The target was a bacterial DUF4911 domain-containing protein.

Target sequence (residues cited without a chain prefix): MQLFHFIIRVPKEHSSFIYFQMEACEGLGFYSTLEFIPGQSFRDIDIKGPIEFKEETLDLLNGLKKSTKLEFLKDEVIIDS

Starting antibody Fv (heavy chain HC and light chain LC, each numbered sequentially): VH: QVQLVQSGAEVKKPGSSVKVSCKASGGTFRDNLVSWVRQAPGQGLEWMGWIFPIIDLTNYAQKFQGRVIITADESSNTAYMELNSLKSEDTAVYYCAKYILEEIYIGGVKRPRISTIWGQGTMVTVSS VL: DIVLTQTPLSLPVSLGDQASISCRSSQSFLESKGHASPHWYLQKPGQSPKLLIYKVSNRMSGVPDRFSGSGSGTDFTLKISRVEAEDLGVYFCSQISLYLRITFGAGTKLELK

A model of the two together, with the target as the first chain:
């Protein structure tokens, strides 16, 4: 089973907005915040989901760039073992 | 225990404006959506817009774009909805609703959920 | 924006009846492959709406198991297996969609015959 895998970086103040959006969008994928140092100004968010939802998820995240500074750190396809 | 307490009923003339307040007690708006929804007498719920206060971002329903202004004051834990150029059709109960991203446990697994807390509503009457 | 169409708009029942309320979305909230996952609210007379079911089928705490939600794609249903007097009121489906835009169905009034 193939999964899309994104890692995105957002300002720490914007992370909850990303979480709301991901939680509202049923079935796109799983998200979790990667480890960070106290006081760090940004959050890196790990997003994985079924490959058939890659385009929809990418469209959503690119659309959110209009409202938040969002940077892709990783864009890959992985194999679920 | 979190409650949303809204300002009192208002009677307005056509062409005027109204500003309804919504104060959170026992909690904060900072990391939550604060949505405004109205209900005309005997009718359904109509979403007007929201603010996400921590990033000062708003989003308005198309019908109200240009007439509604939603703001928040984090220091007083109060959100506001201002509706301009009032018409008799704007007679309604206006609700604020706080959308909360919370974590619950299901079978020992932590899962996120979006829940809501609603204010008591504010009746706005626009009379000619 | 997504349009939610509820049927029926009025549902007269006798206590103890099974009730079934439909909510149909005009399209997915991502316009291509996304799925609607509506929530269900009950508004009793003179009260604010109260969330009963989130994301199709998940009952909120304190909601009796006689309430069940189901559906997929664009078609969703709320069922009440045995209507009690406390269940009377107006039921709304609601969707939080792309960019957190919010819509409500027109409502279904559950009332005594």
């Amino acid at each position: 089973m193939q999964l899309f895998h994104f890692i995105i970086r957002v300002p720490k103040e914007h992370s909850s907005f990303i979480y709301f959006q991901m939680e509202a969008c049923e079935g796109l994928g799983f998200y979790s915040t990667l480890e960070f140092i106290p006081g760090q100004s940004f959050r890196d968010i790990d997003i994985k989901g079924p490959i058939e939802f890659k385009e929809e998820t990418l469209d959503l995240l690119n659309g959110l760039k209009k409202s938040t500074k969002l940077e892709f750190l990783k864009d890959e396809v992985i194999i679920d073992s | 225990q979190v409650q949303l307490v809204q300002s009192g009923a208002e009677v307005k003339k056509p062409g005027s404006s109204v500003k309804v307040s919504c104060k959170a007690s026992g909690g904060t708006f900072r990391d939550n959506l604060v949505s405004w929804v109205r209900q005309a007498p005997g009718q359904g719920l109509e979403w007007m817009g929201w603010i996400f206060p921590i990033i000062d971002l708003t989003n308005y329903a198309q019908k109200f774009q240009g007439r509604v202004i939603i703001t928040a004051d984090e220091s007083s834990n109060t959100a506001y909805m201002e509706l301009n150029s009032l018409k008799s059709e704007d007679t309604a109960v206006y609700y604020c609703a706080k959308y909360i991203l919370e974590e619950i446990y299901i079978g020992g697994v932590k899962r996120p959920r979006i829940s809501t807390i609603w204010g008591q509503g504010t009746m706005v009457t626009v009379s000619s | 924006d997504i349009v939610l169409t509820q049927t029926p708009l009025s549902l007269p029942v006798s206590l103890g009846d099974q009730a079934s309320i439909s909510c149909r979305s005009s399209q997915s909230f991502l316009e291509s492959k996304g799925h609607a996952s509506p929530h269900w609210y009950l508004q009793k007379p003179g009260q604010s709406p109260k969330l009963l079911i989130y994301k199709v089928s998940n009952r909120m705490s304190g909601v009796p198991d006689r309430f069940s939600g189901s559906g997929s794609g664009t078609d969703f249903t709320l069922k009440i297996s045995r209507v009690e007097a406390e269940d009377l009121g107006v039921y709304f489906c609601s969707q939080i969609s792309l960019y957190l835009r919010i819509t409500f169905g027109a409502g279904t009034k559950l009332e005594l015959k």

All structures were predicted, and every effect was derived by comparing computed interfaces rather than by measurement.

## Variant 1

HC N32V, HC P112Y and LC L100H were made together. HC Asn32 had grazed Phe20, HC Pro112 had rested on Glu23, and LC Leu100 had contacted Phe17, Phe20 and Gln21. Benchmarked against the starting design, the first parent, this variant ranked far lower for predicted binding. HC Val32 made no stable contact, and HC Tyr112 reached Tyr19 and Tyr31. LC His100 hydrogen-bonded to Gln21 but left both phenylalanines, and HC Trp50 lost Phe17, suggesting a costly loss of nonpolar packing.

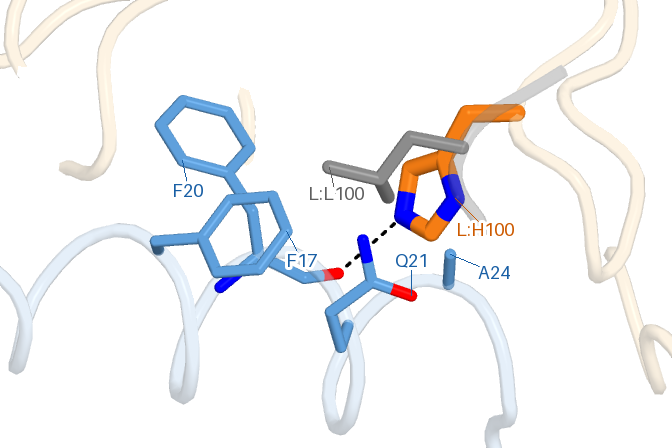
LC L100H beside Phe17, Phe20, Gln21 and Ala24, with the old side chain gray, the new one orange and target residues blue. Only one of the repeated predictions is pictured each time, with dashes for its possible hydrogen bonds; the text follows the consensus of the predictions, so the two can differ.

## Variant 2

LC I96L altered a contact with Ala24, and LC L100K replaced the leucine lying against Phe17, Phe20 and Gln21. The variant was predicted to bind far more weakly than the parent. LC Leu96 scarcely reached Ala24, LC Lys100 had no lasting partner, and two hydrogen bonds to Glu56 disappeared. A charged side chain probably suited the aromatic patch poorly.

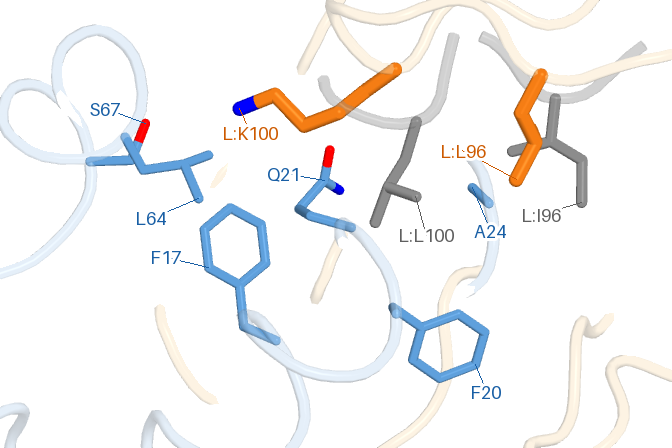
LC L100K and LC I96L with target Phe17, Phe20, Gln21 and Ala24.

## Variant 3

HC F52Y and LC L100Y replaced two residues that shared Phe17 and Phe20, and also touched Ser16 and Gln21, respectively. Under these changes, modelled binding was much worse. Neither tyrosine could be placed reliably, so no contacts were available to explain the result.

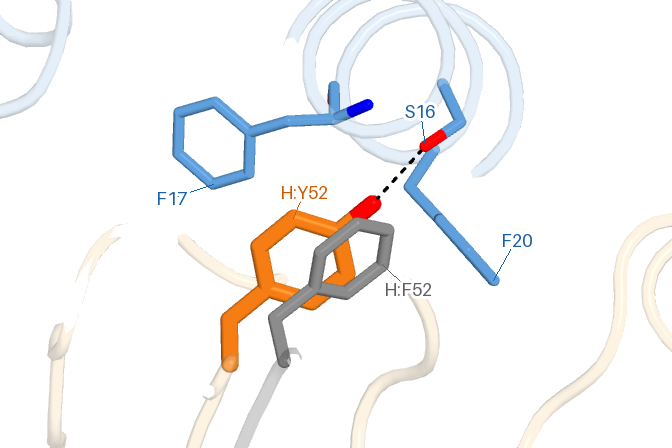
HC F52Y with target Ser16, Phe17 and Phe20.

## Variant 4

HC L33Q accompanied LC Q95L, I96V and Y99F. HC Leu33 had brushed Phe20, LC Gln95 had lacked stable contacts, and LC Ile96 had touched Ala24. LC Tyr99 had covered Leu60, Gly63 and Leu64, its backbone hydrogen-bonded to Gln21. The changes left the predicted hold on the target far looser. All four positions kept their contact patterns, so the cause may have been indirect: LC Ser32 lost its bond to Glu56, and LC Ser37 its packing against Glu26.

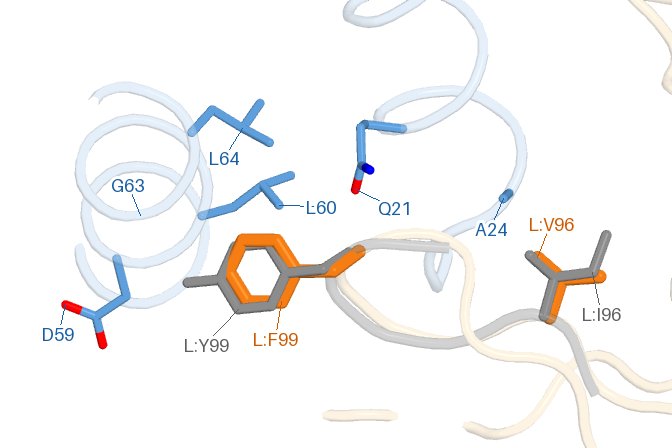
LC Y99F and LC I96V with target Gln21, Ala24, Leu60 and Leu64.

## Variant 5

HC L57S removed a leucine touching Phe17 and Ser67, and HC P112R replaced the proline on Glu23. Compared with the parent, this variant ranked higher for predicted binding, and both changes were carried forward. HC Ser57 hydrogen-bonded to Ser67, while HC Arg112 lay against Tyr19, Glu23 and Tyr31 and hydrogen-bonded to Tyr31. A long, positive side chain plausibly suited this aromatic and acidic surface, although neither change was tested alone.

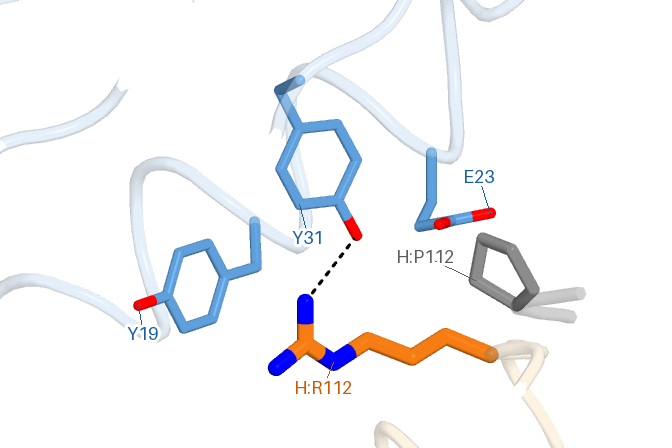
HC P112R with target Tyr19, Glu23 and Tyr31.

## Variant 6

HC S57W replaced the serine bonded to Ser67, and LC F29V a phenylalanine by then without stable target contacts. This binder was predicted to bind more weakly than the parent. HC Trp57 kept the hydrogen bond and added packing against Phe17, Leu64 and Ser67, while LC Val29 remained unengaged. These contacts did not explain the decline.

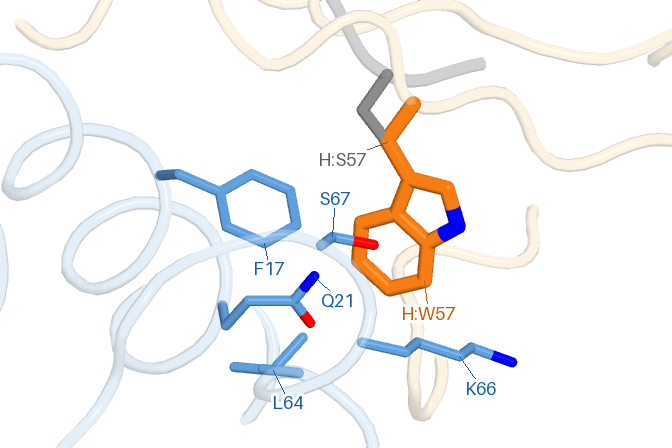
HC S57W with target Phe17, Leu64 and Ser67.

## Variant 7

The heavy chain received L33I, I55L, S57K and R112L. HC Leu33 had skimmed Phe20, HC Ile55 had touched His14 and Phe17, and HC Ser57 and HC Arg112 had bonded to Ser67 and Tyr31, respectively. With these changes, computed binding was worse. The first three positions gained packing, and HC Leu112 retained the arginine's neighbours without its hydrogen bond. Losing that bond and the charge near Glu23 may have outweighed the gains.

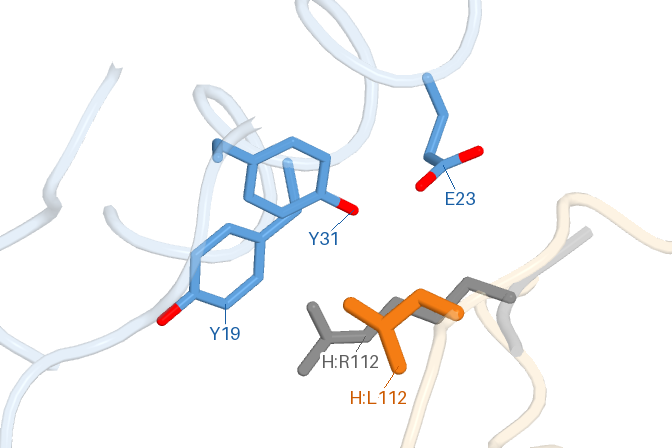
HC R112L with target Tyr19, Glu23 and Tyr31.

## Variant 8

LC H35L and LC A36S altered residues with no persistent contacts, while LC Y99F replaced a tyrosine that covered Leu60, Gly63 and Leu64 and bonded to Gln21 and the Asp59 backbone. The changes tightened the predicted hold, and all three entered the parent. LC Leu35 met Gly27, LC Ser36 stayed unengaged, and LC Phe99 gave up only the Asp59 bond. New packing by the first light-chain loop, including LC Phe29 on Glu56, possibly contributed.

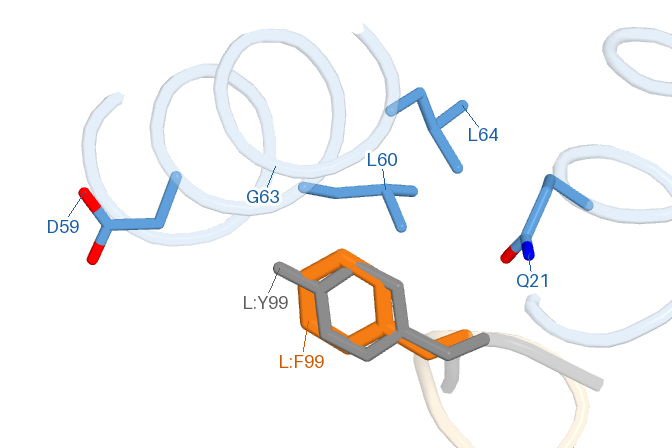
LC Y99F with target Gln21, Asp59, Leu60 and Leu64.

## Variant 9

HC R112Q was combined with three reversions, HC S57L, LC L35H and LC F99Y. In that order, the outgoing residues had bonded to Tyr31, bonded to Ser67, touched Gly27 and covered the Leu60 patch. Set against the parent, the variant ranked lower for predicted binding. HC Gln112 still bonded to Tyr31 but lost the arginine's packing, HC Leu57 lost the Ser67 bond, LC His35 met Phe53, and LC Tyr99 preserved the existing contacts. A hydrogen bond alone may therefore have been insufficient at HC 112.

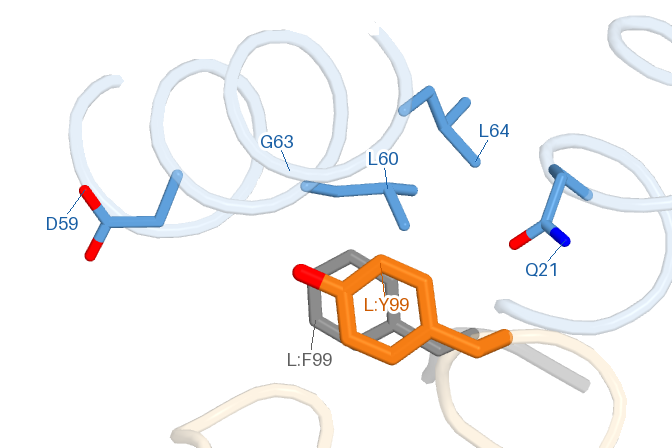
LC F99Y with target Gln21, Leu60, Gly63 and Leu64.

## Variant 10

HC W50Y, LC K33A and LC F99I replaced residues resting on Phe17, Phe53 and the Leu60 patch, respectively. The resulting binder was computed to bind far more weakly than the parent. LC Ala33 still touched Phe53, but HC Tyr50 disengaged, and LC Ile99 kept only its backbone bond to Gln21. Losing packing at two nonpolar sites at once was a likely cause.

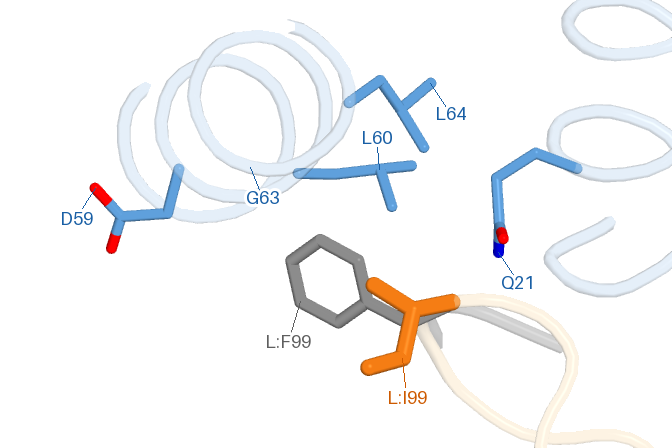
LC F99I with target Gln21, Leu60, Gly63 and Leu64.

## Variant 11

HC L101I joined LC F99Y and L100A. HC Leu101 had contacted Tyr19, Phe20 and Glu23, LC Phe99 the Leu60 patch, and LC Leu100 Phe20 and Gln21. Under this combination, predicted binding was worse. HC Ile101 kept its partners, LC Tyr99 bonded to Asp59 rather than Gln21, and LC Ala100 touched Phe20 while its backbone bonded to Gln21. The smaller alanine surface, or HC Arg112 losing its Tyr31 bond, could have been responsible.

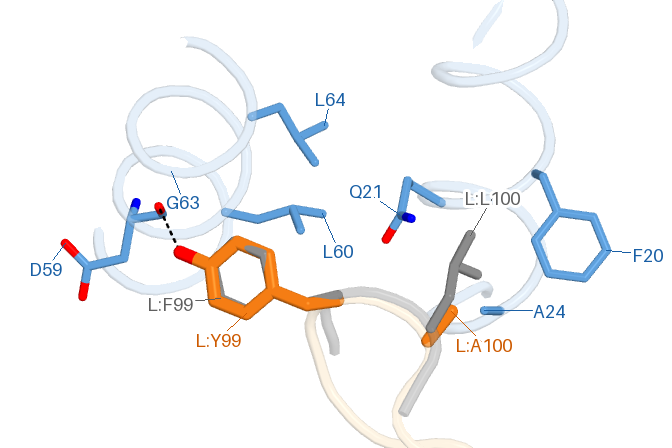
LC F99Y and LC L100A with target Phe20, Gln21, Asp59 and Leu60.

## Variant 12

HC I55L changed the residue against His14 and Phe17, and LC L100F the one against Phe20 and Gln21. The pair left the modelled hold about as it was, and the parent was retained. HC Leu55 additionally reached Ser67 and Thr68, while LC Phe100 contacted Phe20 and Ala24 and bonded to Gln21 through its backbone. LC 100 apparently tolerated a larger side chain that remained nonpolar.

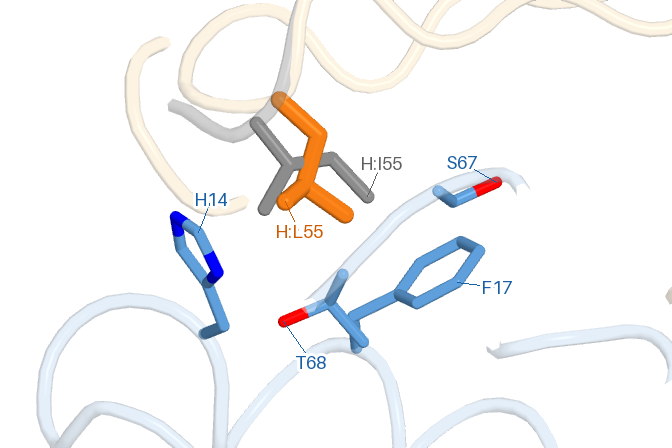
HC I55L with target His14, Phe17, Ser67 and Thr68.

## Variant 13

HC D31N replaced a marginal neighbour of Ser16 and Phe20, and LC F99T removed the ring covering Leu60, Gly63 and Leu64. Relative to the parent, the variant ranked lower for predicted binding. HC Asn31 remained peripheral, while LC Thr99 lost both the packing and the Gln21 bond. That disengagement, along with HC Trp50 leaving Phe17, probably contributed.

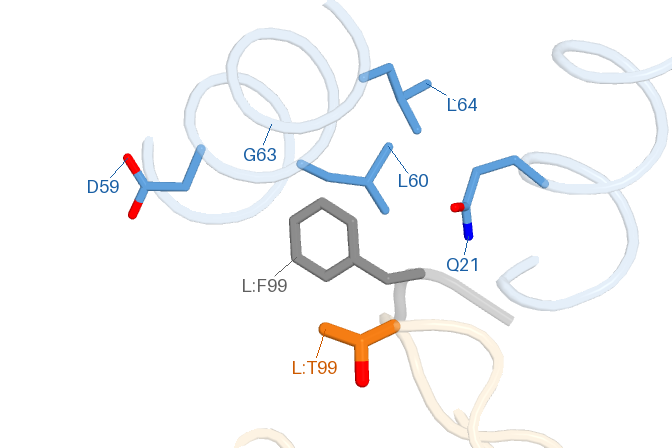
LC F99T with target Gln21, Leu60, Gly63 and Leu64.

## Variant 14

HC I55V was combined with LC V56G, I96Y and F99N. HC Ile55 had touched His14 and Phe17, LC Val56 nothing consistently, LC Ile96 Ala24, and LC Phe99 Gln21 and the Leu60 patch. This binder was predicted to bind more strongly and became the parent, with all four changes. HC Val55 added Ser67, LC Gly56 stayed unengaged, and LC Tyr96 retained Ala24. LC Asn99 hydrogen-bonded to Gln21 and still touched Leu60, unlike isoleucine or threonine. This may have offset the missing ring, though no single change could be credited.

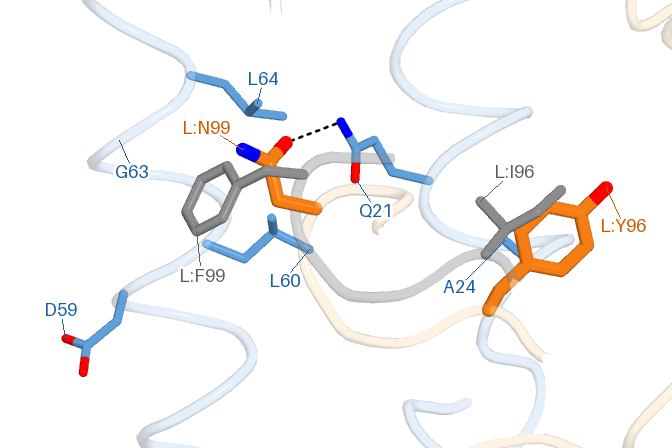
LC F99N and LC I96Y with target Gln21, Ala24, Leu60 and Leu64.

## Variant 15

The light chain received F29W, L35P and S36T. LC Phe29 had grazed Glu56, and LC Ser36 the stretch from Ala24 to Glu26. LC Leu35 had by then settled against Cys25, Leu28 and Phe53, with backbone-to-backbone hydrogen bonds to Glu26 and Gly27. The changes loosened the predicted hold and were not kept. LC Trp29 and LC Thr36 gained packing around Cys25, but LC Pro35 lost every stable contact, plausibly because proline restricts the backbone and has no amide hydrogen to donate.

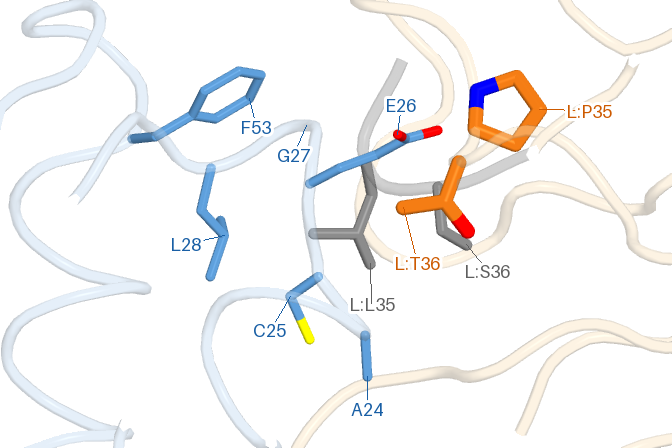
LC S36T and LC L35P with target Cys25, Glu26, Gly27, Leu28 and Phe53.

## The resulting design

Variant 14 was the best design overall, with a confidently modelled interface and far better predicted binding than the start. It carried HC I55V, L57S and P112R, and LC H35L, A36S, V56G, I96Y and Y99N.

Final sequence: VH: QVQLVQSGAEVKKPGSSVKVSCKASGGTFRDNLVSWVRQAPGQGLEWMGWIFPIVDSTNYAQKFQGRVIITADESSNTAYMELNSLKSEDTAVYYCAKYILEEIYIGGVKRRRISTIWGQGTMVTVSS VL: DIVLTQTPLSLPVSLGDQASISCRSSQSFLESKGLSSPHWYLQKPGQSPKLLIYKGSNRMSGVPDRFSGSGSGTDFTLKISRVEAEDLGVYFCSQYSLNLRITFGAGTKLELK

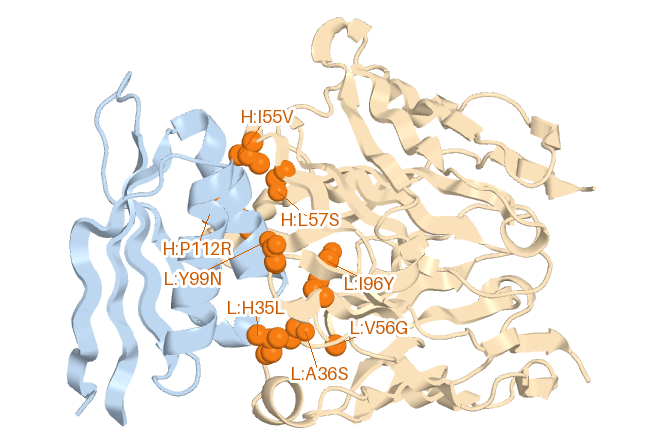
The final complex, with the target pale blue, the binder pale orange and side chains differing from the start as orange spheres.

Because changes always came in groups, preferences at single positions remained inferences. The predictions favored nonpolar cover over the target helix bearing Phe17, Phe20 and Ala24, supplied by HC Trp50, Phe52, Val55, Leu101 and Ile114, LC Tyr96, and leucine or phenylalanine at LC 100. Around this core, they favored arginine at HC 112 against Tyr19, Glu23 and Tyr31, a salt bridge from LC Lys55 to Glu23, and a small serine at HC 57. The best designs also had leucine at LC 35 beside Gly27, and a residue at LC 99, such as asparagine, that engaged both Gln21 and Leu60.

The predictions disfavored variants with polar, charged or very small residues at LC 100, β-branched residues at LC 99, proline at LC 35, larger residues at HC 57, or tyrosine at HC 50 or HC 52.